The target is an Asp/Glu/Hydantoin racemase from Proteiniclasticum, and the binder is an antibody Fv, with H: marking its heavy chain and L: its light chain. Residues are numbered sequentially along each chain as shown.

Target sequence: MIAVIAGTPTDTQMGVDLLKKYGRTSRGYFVSKTPMEQSLLQVVYPEKLENLVRQVMTEAKTQGAEVLYVYCNSLAAAVDLKKLAEELSLPLITPLMVYEKMGARYQALGVIAANNQSTHGIERAIQTENPAVHVIGTGMLKLVNAVEERLKPEEILSRYQVEALLGFYQNAGCEAVILGCTHFSYFYDALCKCSPLPVIDPGYEMMRMLP

Starting binder: VH: QVQLQESGPGLVAPSQSLSITCTVSGFSLSIDDVNWVRQPPGKGLEWLGMITHKGFTRYNSALKSRLSISKDNSKSQVFLKMNSLHTDDTARYYCARLERDFPAYWGQGTTVTVSS VL: DIVLTQSPASLSASVGETVTITCRASGNIKNYFAWYQQKQGKSPQLLVYYASNLADGVPSRFSGSGSGTQYSLKINSLQPDDFGSYYCQHNYGLPTFGGGTKLEIK

Backbone model:
């Protein structure tokens, strides 16, 4: 059984649905009830967040999980998930693994994420083995809000000029752009149709790594 | 059953262009990525490039200026084009579908000889 | 680009023997690593993915191990069908293959 772990019920269900789209069954486990609660845990109560993640992972193992699929960029950045997965002797797949791989593959990358804290964390993950990789990060919380409001993907891209942003990345020398927020899978297909450079969805890349 | 089959010209003159078609069945090009790999006679495997499920490409850096990969999802076909052929480009050419990030399903390959 | 150095380049062994083939990476490849078998005149076949997982239908006498920059393929109790060439590959950065190991009957 694949355990999808995310910060909120919404993010968790998006991960379960992504895997189902590709014929993989999974069970969802969430750490907090809202994005605000998750943000508070990350900034103010990091020890409490680690304990909650350990508890969620332990529950997943008890219910028959054979692999941990962490469908949350901010959670993967805030908690030492490798340590917790080793304690449980469970295979672990995280967005950070995708970022490290992209840093080995590209010399310059654009990153769109929910906020600048996330872009910083993703930049550091990209640069783990390759510090010279150039990263241009853009935090756009309004994209997350638009996805949660269920605006049409094409309307989101036009309203927030995402295609123009990708043009900027290309002109600045970026070879690809990473969707550094799991909410952005919502407009991934639409963005690929108009993007001048490769678009990387960590959720899809993580899915390809499942046993 | 997942299957890939390469079809190429066999013999090509130096400085000309090579075109190979990979016809696939049992999977969708809108879901899965395809790699191209070649093998010169008596030598090892060389990765040439790939095309993603979304149509984005990456190429071997040494060959990038001469390679073009494209596809037609509705025909279940992937195309490899290589320009400015040298005799060193003589090889068996394979297309392969990735599974778990690695080429797992391979075509039988097609031999291309570049000879003057 | 990460270079894979595969050794030995060739190896002679008898049916029933145990052999080990090694592959060294010029940088850490984080277990994004695979082994292939290629029998004469045939296409490569995936044996091992993510350093240690056997591909579907691969006999348990094959095993992969290693991490970081050092990886090995072990073949216990060689069978006649195991002779051929073996290649390592990484997919951490730009994919590359090792130079190959030719396994021949002694």
């Amino acid at each position: 059984m694949i355990a999808v772990i995310a910060g909120t019920p919404t993010d968790t269900q998006m991960g379960v649905d992504l895997l189902k789209k590709y014929g993989r069954t999974s069970r969802g486990y969430f750490v907090s009830k809202t994005p605000m609660e998750q943000s508070l845990l990350q900034v103010v109560y990091p020890e409490k967040l680690e304990n909650l993640v350990r508890q969620v992972m332990t529950e997943a193992k008890t219910q028959g999980a054979e692999v941990l699929y962490v469908y949350c960029n901010s959670l993967a950045a805030a908690v030492d998930l490798k340590k917790l997965a080793e304690e449980l002797s469970l295979p672990l797949i995280t967005p950070l693994m995708v970022y490290e791989k992209m840093g080995a593959r590209y010399q310059a990358l654009g990153v769109i994420a929910a906020n600048n804290q996330s872009t910083h964390g993703i930049e550091r993950a990209i640069q783990t083995e390759n510090p010279a990789v150039h990263v241009i990060g853009t935090g756009m919380l309004k994209l997350v809000n638009a996805v949660e409001e269920r605006l049409k993907p094409e309307e989101i891209l036009s309203r927030y000029q995402v295609e123009a942003l990708l043009g900027f990345y290309q002109n600045a020398g970026c070879e690809a752009v990473i969707l550094g927020c799991t909410h952005f899978s919502y407009f991934y297909d639409a963005l690929c149709k108009c993007s001048p450079l490769p678009v990387i969805d960590p959720g899809y890349e993580m899915m390809r790594m499942l046993p | 059953q997942v299957q890939l089959q390469e079809s190429g010209p066999g013999l090509v003159a130096p400085s000309q262009s090579l075109s190979i078609t990979c016809t696939v069945s049992g999977f969708s090009l809108s879901i899965d990525d395809v790699n191209w790999v070649r093998q010169p006679p008596g030598k090892g495997l060389e990765w040439l490039g790939m095309i993603t499920h979304k149509g984005f490409t990456r190429y071997n850096s040494a060959l990038k200026s001469r390679l073009s990969i494209s596809k037609d999802n509705s025909k279940s076909q992937v195309f490899l084009k290589m320009n400015s052929l040298h005799t060193d480009d003589t090889a068996r050419y394979y297309c392969a579908r990735l599974e778990r990030d690695f080429p797992a399903y391979w075509g039988q390959g097609t031999t291309v000889t570049v000879s003057s | 680009d990460i270079v894979l150095t595969q050794s030995p380049a060739s190896l002679s062994a008898s049916v029933g023997e145990t052999v080990t083939i090694t592959c060294r990476a010029s940088g850490n490849i984080k277990n994004y690593f695979a082994w292939y078998q290629q029998k004469q005149g045939k296409s490569p076949q995936l044996l091992v993915y993510y350093a240690s997982n056997l591909a579907d239908g691969v006999p348990s006498r094959f095993s992969g191990s290693g991490s970081g920059t050092q990886y090995s393929l072990k073949i216990n109790s060689l069978q006649p069908d195991d002779f051929g060439s073996y290649y390592c590959q990484h997919n951490y950065g730009l994919p590359t293959f090792g130079g190959g190991t030719k396994l021949e009957i002694k």

Every structure and every binding result described here was computed by a model; nothing was measured at the bench.

The first variant carried two mutations, I to F at position H:31 and F to L at position H:56. Given this pair, the model would expect binding that was essentially unaltered, so the starting design stayed the template. In CDR-H1, I31 had packed against target Y22, with a backbone hydrogen bond to Y204; F31 kept both and added packing on Y204. In CDR-H2, F56 had rested on C192, L197 and P198, while L56 kept only P198 and turned to Y106, E175 and A176. Both swaps stayed hydrophobic, which may be why little changed.

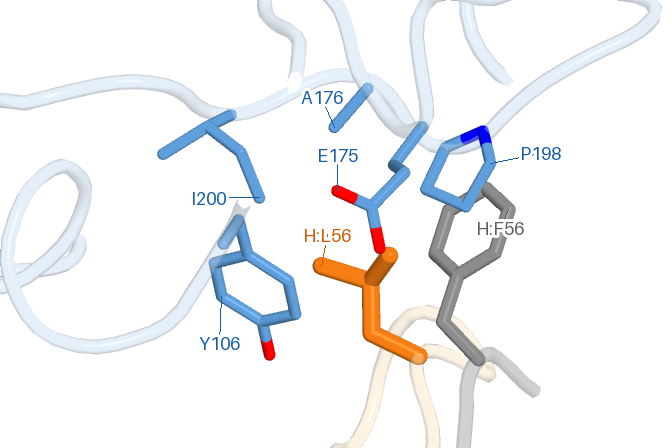
Close-up of F to L at position H:56, with the old side chain in gray, the new one in orange and target residues Y106, E175, A176, P198 and I200 in blue; the old binder is laid onto the new pose. These views use one predicted model apiece and draw its polar contacts as dashes; only those that persist from model to model count as bonds in the text.

Next came R to S at position H:58 in CDR-H2 together with Y to S at position L:92 in CDR-L3. For this binder, the model predicted that the pair would hinder binding severely, and the template was kept. R58 had packed on target R105 despite the like charges, and Y92 had covered E100, K101 and A104. With serine at both sites, the model could no longer place the binder with confidence. Serine is small and offers little surface, a plausible reason for the loss, though the pair can't say which site mattered more.

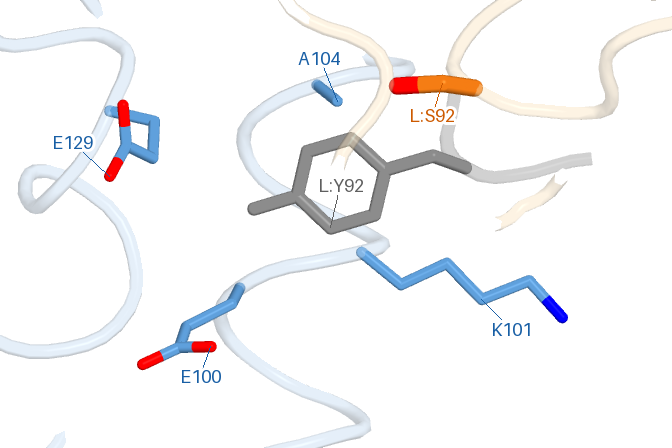
Close-up of Y to S at position L:92, with target residues E100, K101, A104 and E129.

The following variant isolated the light-chain site: Y to E at position L:92, alone. When you put this mutation into the binder, predicted affinity for the target falls steeply, so the template didn't move. The tyrosine's packing on E100, K101 and A104 gave way to a prediction with no trustworthy placement. Glutamate gives up the aromatic ring and brings a negative charge close to target E100, which probably outweighed any attraction to K101.

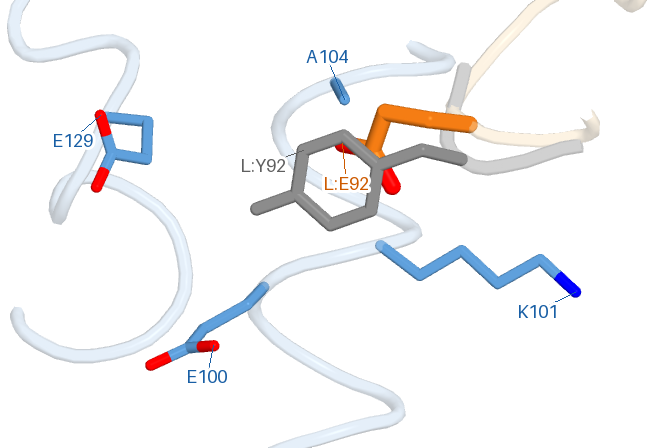
Close-up of Y to E at position L:92, with target residues E100, K101, A104 and E129; the variant is laid onto the earlier design's pose.

Then K to G at position H:54 in CDR-H2 was paired with Y to F at position L:92. On the matter of these two mutations, binding was predicted to suffer, plainly but less drastically, and the template was retained. K54 had packed on Y188 and C192 and formed a salt bridge with D189; G54 left only faint contact with the first two. F92 held on to A104 but lost E100 and K101. Glycine has no side chain to replace lysine's reach or charge, a likely part of the cost, but the phenylalanine may have contributed too.

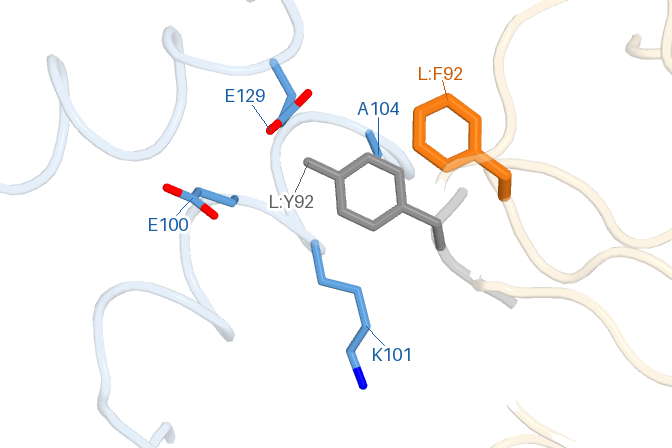
Close-up of Y to F at position L:92, with target residues E100, K101, A104 and E129.

A quieter change followed, L to I at position H:98 in CDR-H3. Given this mutation, the model would expect binding that was about the same, and the template stood. Leucine made only glancing contact with target R208, and isoleucine did likewise. The two are similar in size and greasiness, so a flat result is unsurprising.

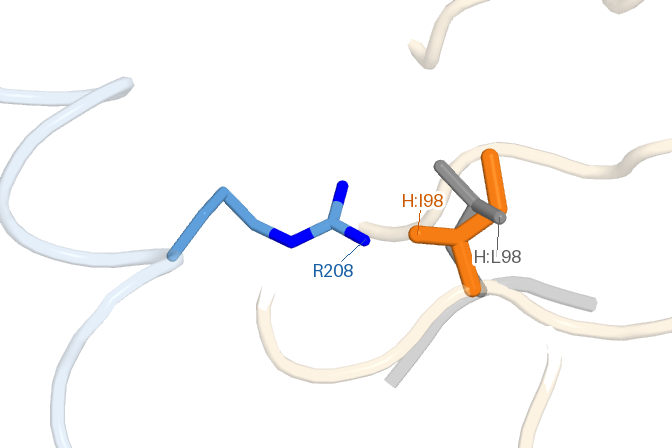
Close-up of L to I at position H:98, with target residue R208.

Another pair was I to L at position H:31 and Y to W at position L:92. For this binder, the model predicted that the combination would help binding, and this variant became the new template. L31 still packed on Y22 and added K21, though the backbone hydrogen bond to Y204 disappeared. W92 kept E100, K101 and A104 and extended to E129. Tryptophan's larger aromatic surface could explain some of the gain, but the two mutations were never separated.

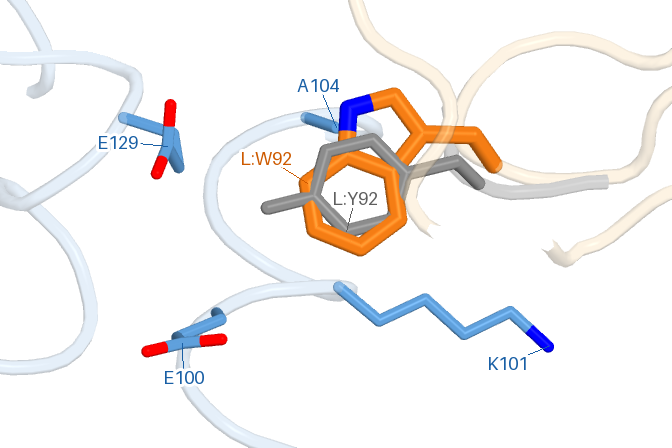
Close-up of Y to W at position L:92, with target residues E100, K101, A104 and E129.

On that template, H to Y at position H:53 in CDR-H2 was tried with W to D at position L:92. When you put both into the binder, predicted affinity for the target drops sharply, so the template was unchanged. H53 had made hydrogen bonds to Y22 and Y188 and packed on Y204, while W92 had its four-residue patch. Neither replacement could be placed reliably. Aspartate again swaps an aromatic for a negative charge near E100 and E129, a likely problem; the tyrosine's own effect stays hidden.

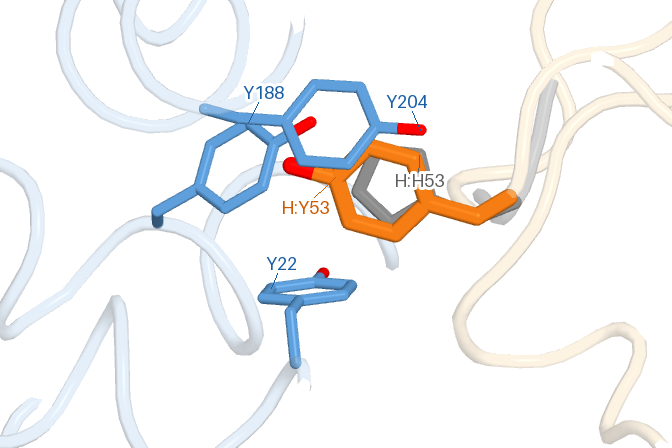
Close-up of H to Y at position H:53, with target residues Y22, Y188 and Y204; the variant is laid onto the earlier design's pose.

Attention moved to CDR-H1 with D to T at position H:33. On the matter of this mutation, binding was predicted to be more or less unaffected, and the template carried on. D33 had a hydrogen bond to Y204 and a salt bridge with R208, on which it also packed; T33 only brushed Y204. Meanwhile R58 turned from R105's side chain to pack on Y106, with a hydrogen bond to R105's backbone. Those new contacts may have offset the lost charge pair.

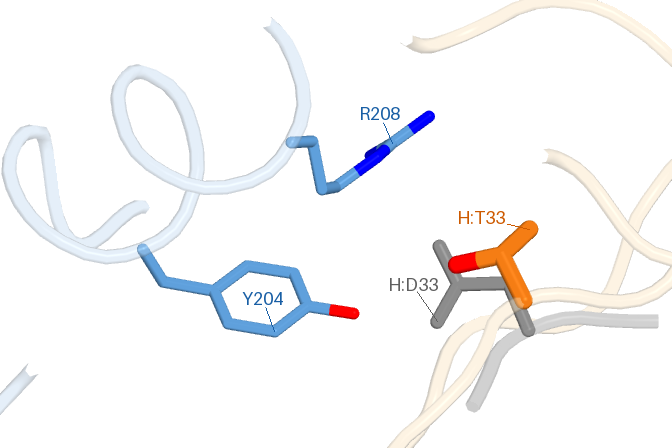
Close-up of D to T at position H:33, with target residues Y204 and R208.

The same heavy-chain site was revisited with D to E at position H:33, alongside W to Y at position L:92. Given the two together, the model would expect binding that was roughly unaltered, and the template stayed put. E33 still packed on R208 but made neither the salt bridge nor the hydrogen bond to Y204. Y92 kept E100, K101 and A104 and lost E129. R58 made the same shift towards Y106 as before, which may again have compensated.

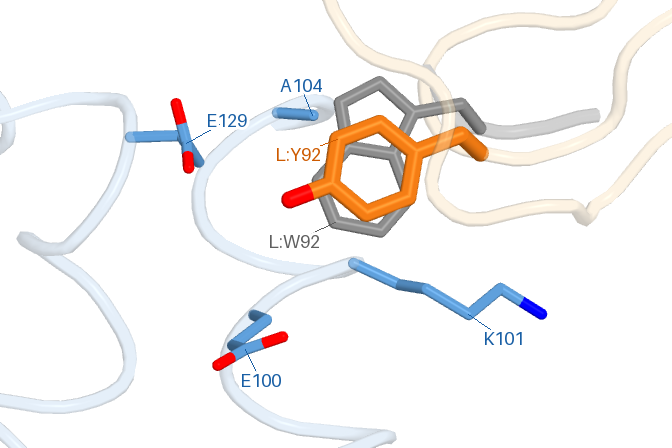
Close-up of W to Y at position L:92, with target residues E100, K101, A104 and E129.

Next, H to K at position H:53 was combined with Y to A at position L:49, a framework residue. For this binder, the pair was predicted to hinder binding badly, so the template was not replaced. K53 merely grazed Y188, losing histidine's hydrogen bonds and its packing on Y204. Y49 had only skimmed P211, and A49 had no lasting contact. The whole pose shifted, costing L31 its packing on Y22. Lysine lacks histidine's aromatic ring, which may matter beside Y204, but the blame can't be divided.

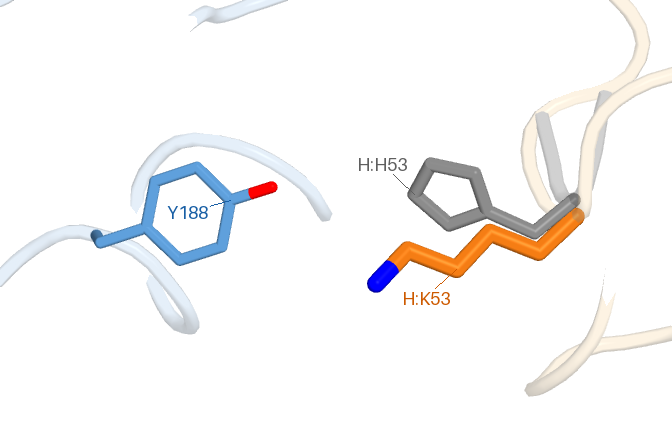
Close-up of H to K at position H:53, with target residue Y188; the old binder is laid onto the new pose.

A single mutation came next, D to Y at position H:32 in CDR-H1. When you put it into the binder, predicted affinity for the target rises, and the variant became the template. D32 had made no steady contact with the target, whereas Y32 packed on Y22. Elsewhere, D101 of the heavy chain gained packing on R208, and Y49 of the light chain settled on P211. Replacing an idle charge with an aromatic ring beside a target tyrosine is a reasonable explanation.

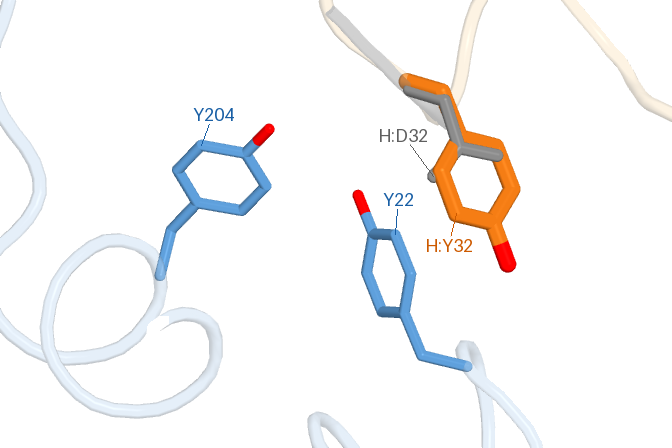
Close-up of D to Y at position H:32, with target residues Y22 and Y204.

Two sites seen before returned with K to M at position H:54 and W to F at position L:92. On the matter of this pair, binding was predicted to suffer heavily, and the template held its place. The binder adopted a different pose, with M54 on M97 and F92 on Y22, Y204 and M207 instead of their former partners. Methionine is uncharged and can't replace lysine's salt bridge with D189, which may have helped unseat the binder.

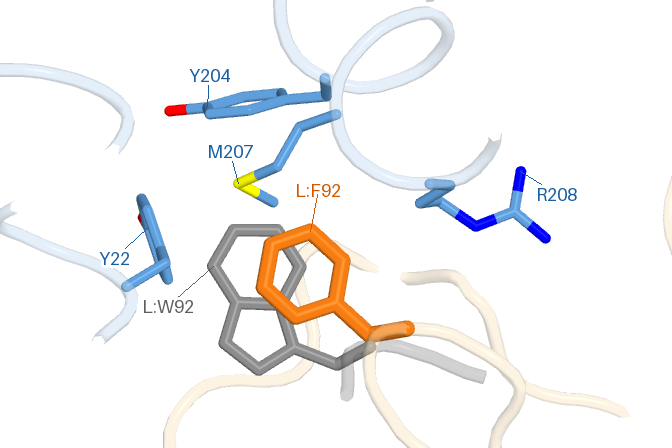
Close-up of W to F at position L:92, with target residues Y22, Y204, M207 and R208; the old binder is laid onto the new pose.

Then D to I at position H:33 was joined by F to W at position H:102 in CDR-H3. Given these mutations, the model would expect binding that was improved, and the variant became the new template. I33 packed on R208 in place of aspartate's salt bridge and its hydrogen bond to Y204. Position 102 had no steady target contact before or after. R58 gained hydrogen bonds to Y106 and to R105's backbone, and packed on Y106. Similar R58 shifts had accompanied flat results, so the contacts don't fully explain this gain.

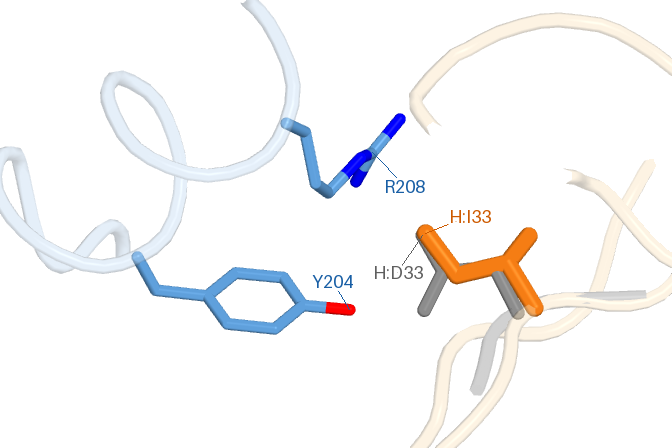
Close-up of D to I at position H:33, with target residues Y204 and R208.

The following variant paired L to A at position H:31 with R to M at position H:100 in CDR-H3. For this binder, the two were predicted to hinder binding, a plain loss, and the template was kept. A31 gave up the packing on Y22 and picked up a backbone hydrogen bond to Y204. M100 still packed on P211 but lost R100's hydrogen bonds to the target backbone at L210 and P211, along with its own backbone bond to R208. Alanine is smaller and methionine less polar, so either could have contributed.

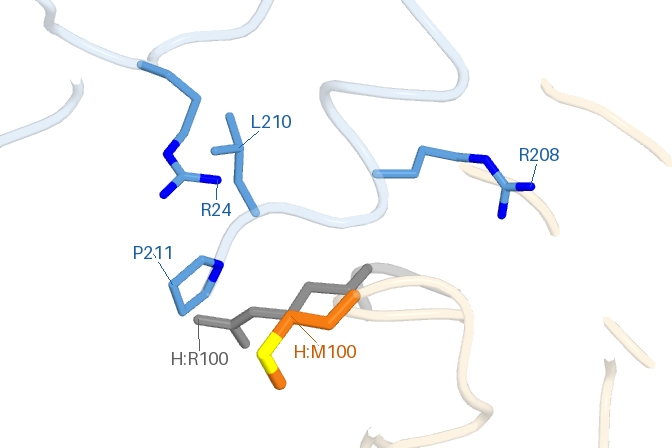
Close-up of R to M at position H:100, with target residues R24, R208, L210 and P211.

Finally, F to Q at position H:56 was tried with G to E at position L:93 in CDR-L3. When you put them into the binder, predicted affinity for the target falls a long way, and the template survived. F56 had packed on C192, L197 and P198; Q56 touched nothing steadily. G93's backbone hydrogen bond to R105 also vanished with glutamate. A polar side chain suits that greasy patch poorly, a probable factor, though the glutamate may share the blame.

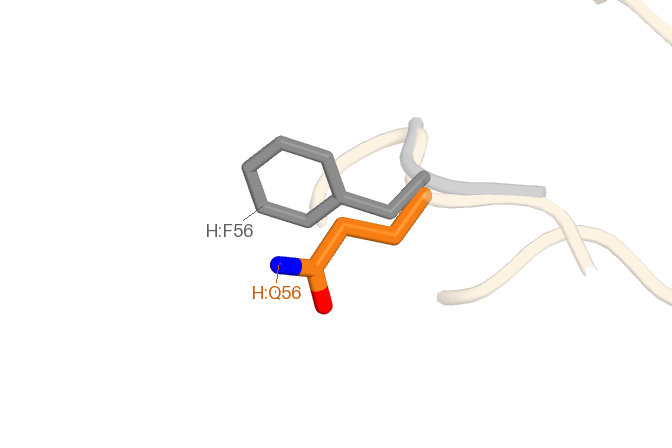
Close-up of F to Q at position H:56, where no target residue is close enough to be drawn; the old binder is laid onto the new pose.

The overall best is therefore the variant that introduced I33 and W102, which also carries L31 and Y32 in the heavy chain and W92 in the light chain. It was predicted to bind far better than the starting design.

Final binder: VH: QVQLQESGPGLVAPSQSLSITCTVSGFSLSLYIVNWVRQPPGKGLEWLGMITHKGFTRYNSALKSRLSISKDNSKSQVFLKMNSLHTDDTARYYCARLERDWPAYWGQGTTVTVSS VL: DIVLTQSPASLSASVGETVTITCRASGNIKNYFAWYQQKQGKSPQLLVYYASNLADGVPSRFSGSGSGTQYSLKINSLQPDDFGSYYCQHNWGLPTFGGGTKLEIK

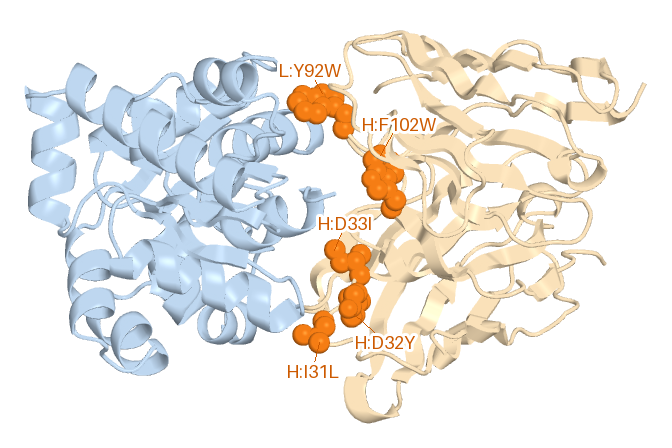
The whole final complex, with the target in pale blue, the binder in pale orange and the side chains that differ from the start shown as orange spheres.

What does this target want from a binder? At L:92, the predictions favor a large aromatic over E100, K101, A104 and E129. Acids did badly there, most clearly the lone glutamate; tryptophan and tyrosine both served, and phenylalanine appeared only in losing pairs. At H:31 and H:32, hydrophobic or aromatic side chains suit target Y22, with Y32 the clearest single gain. H:33 doesn't need its acid, since threonine alone held level and isoleucine came with an improvement, shared with W102.

In CDR-H2, it looks wise to keep K54 near D189, H53 near Y188 and Y204, and a hydrophobic residue at H:56 against C192, L197 and P198. R58 is also worth keeping for its contacts around R105 and Y106, and R100 for its hydrogen bonds to the backbone of L210 and P211. These are cautious lessons, because losses at all five positions came only in pairs. The same doubt covers L:93, where leaving the glycine alone seems safest. Above all, the predictions advise against acids beside E100 and E129, and against trimming contact side chains down to very small ones without a good reason.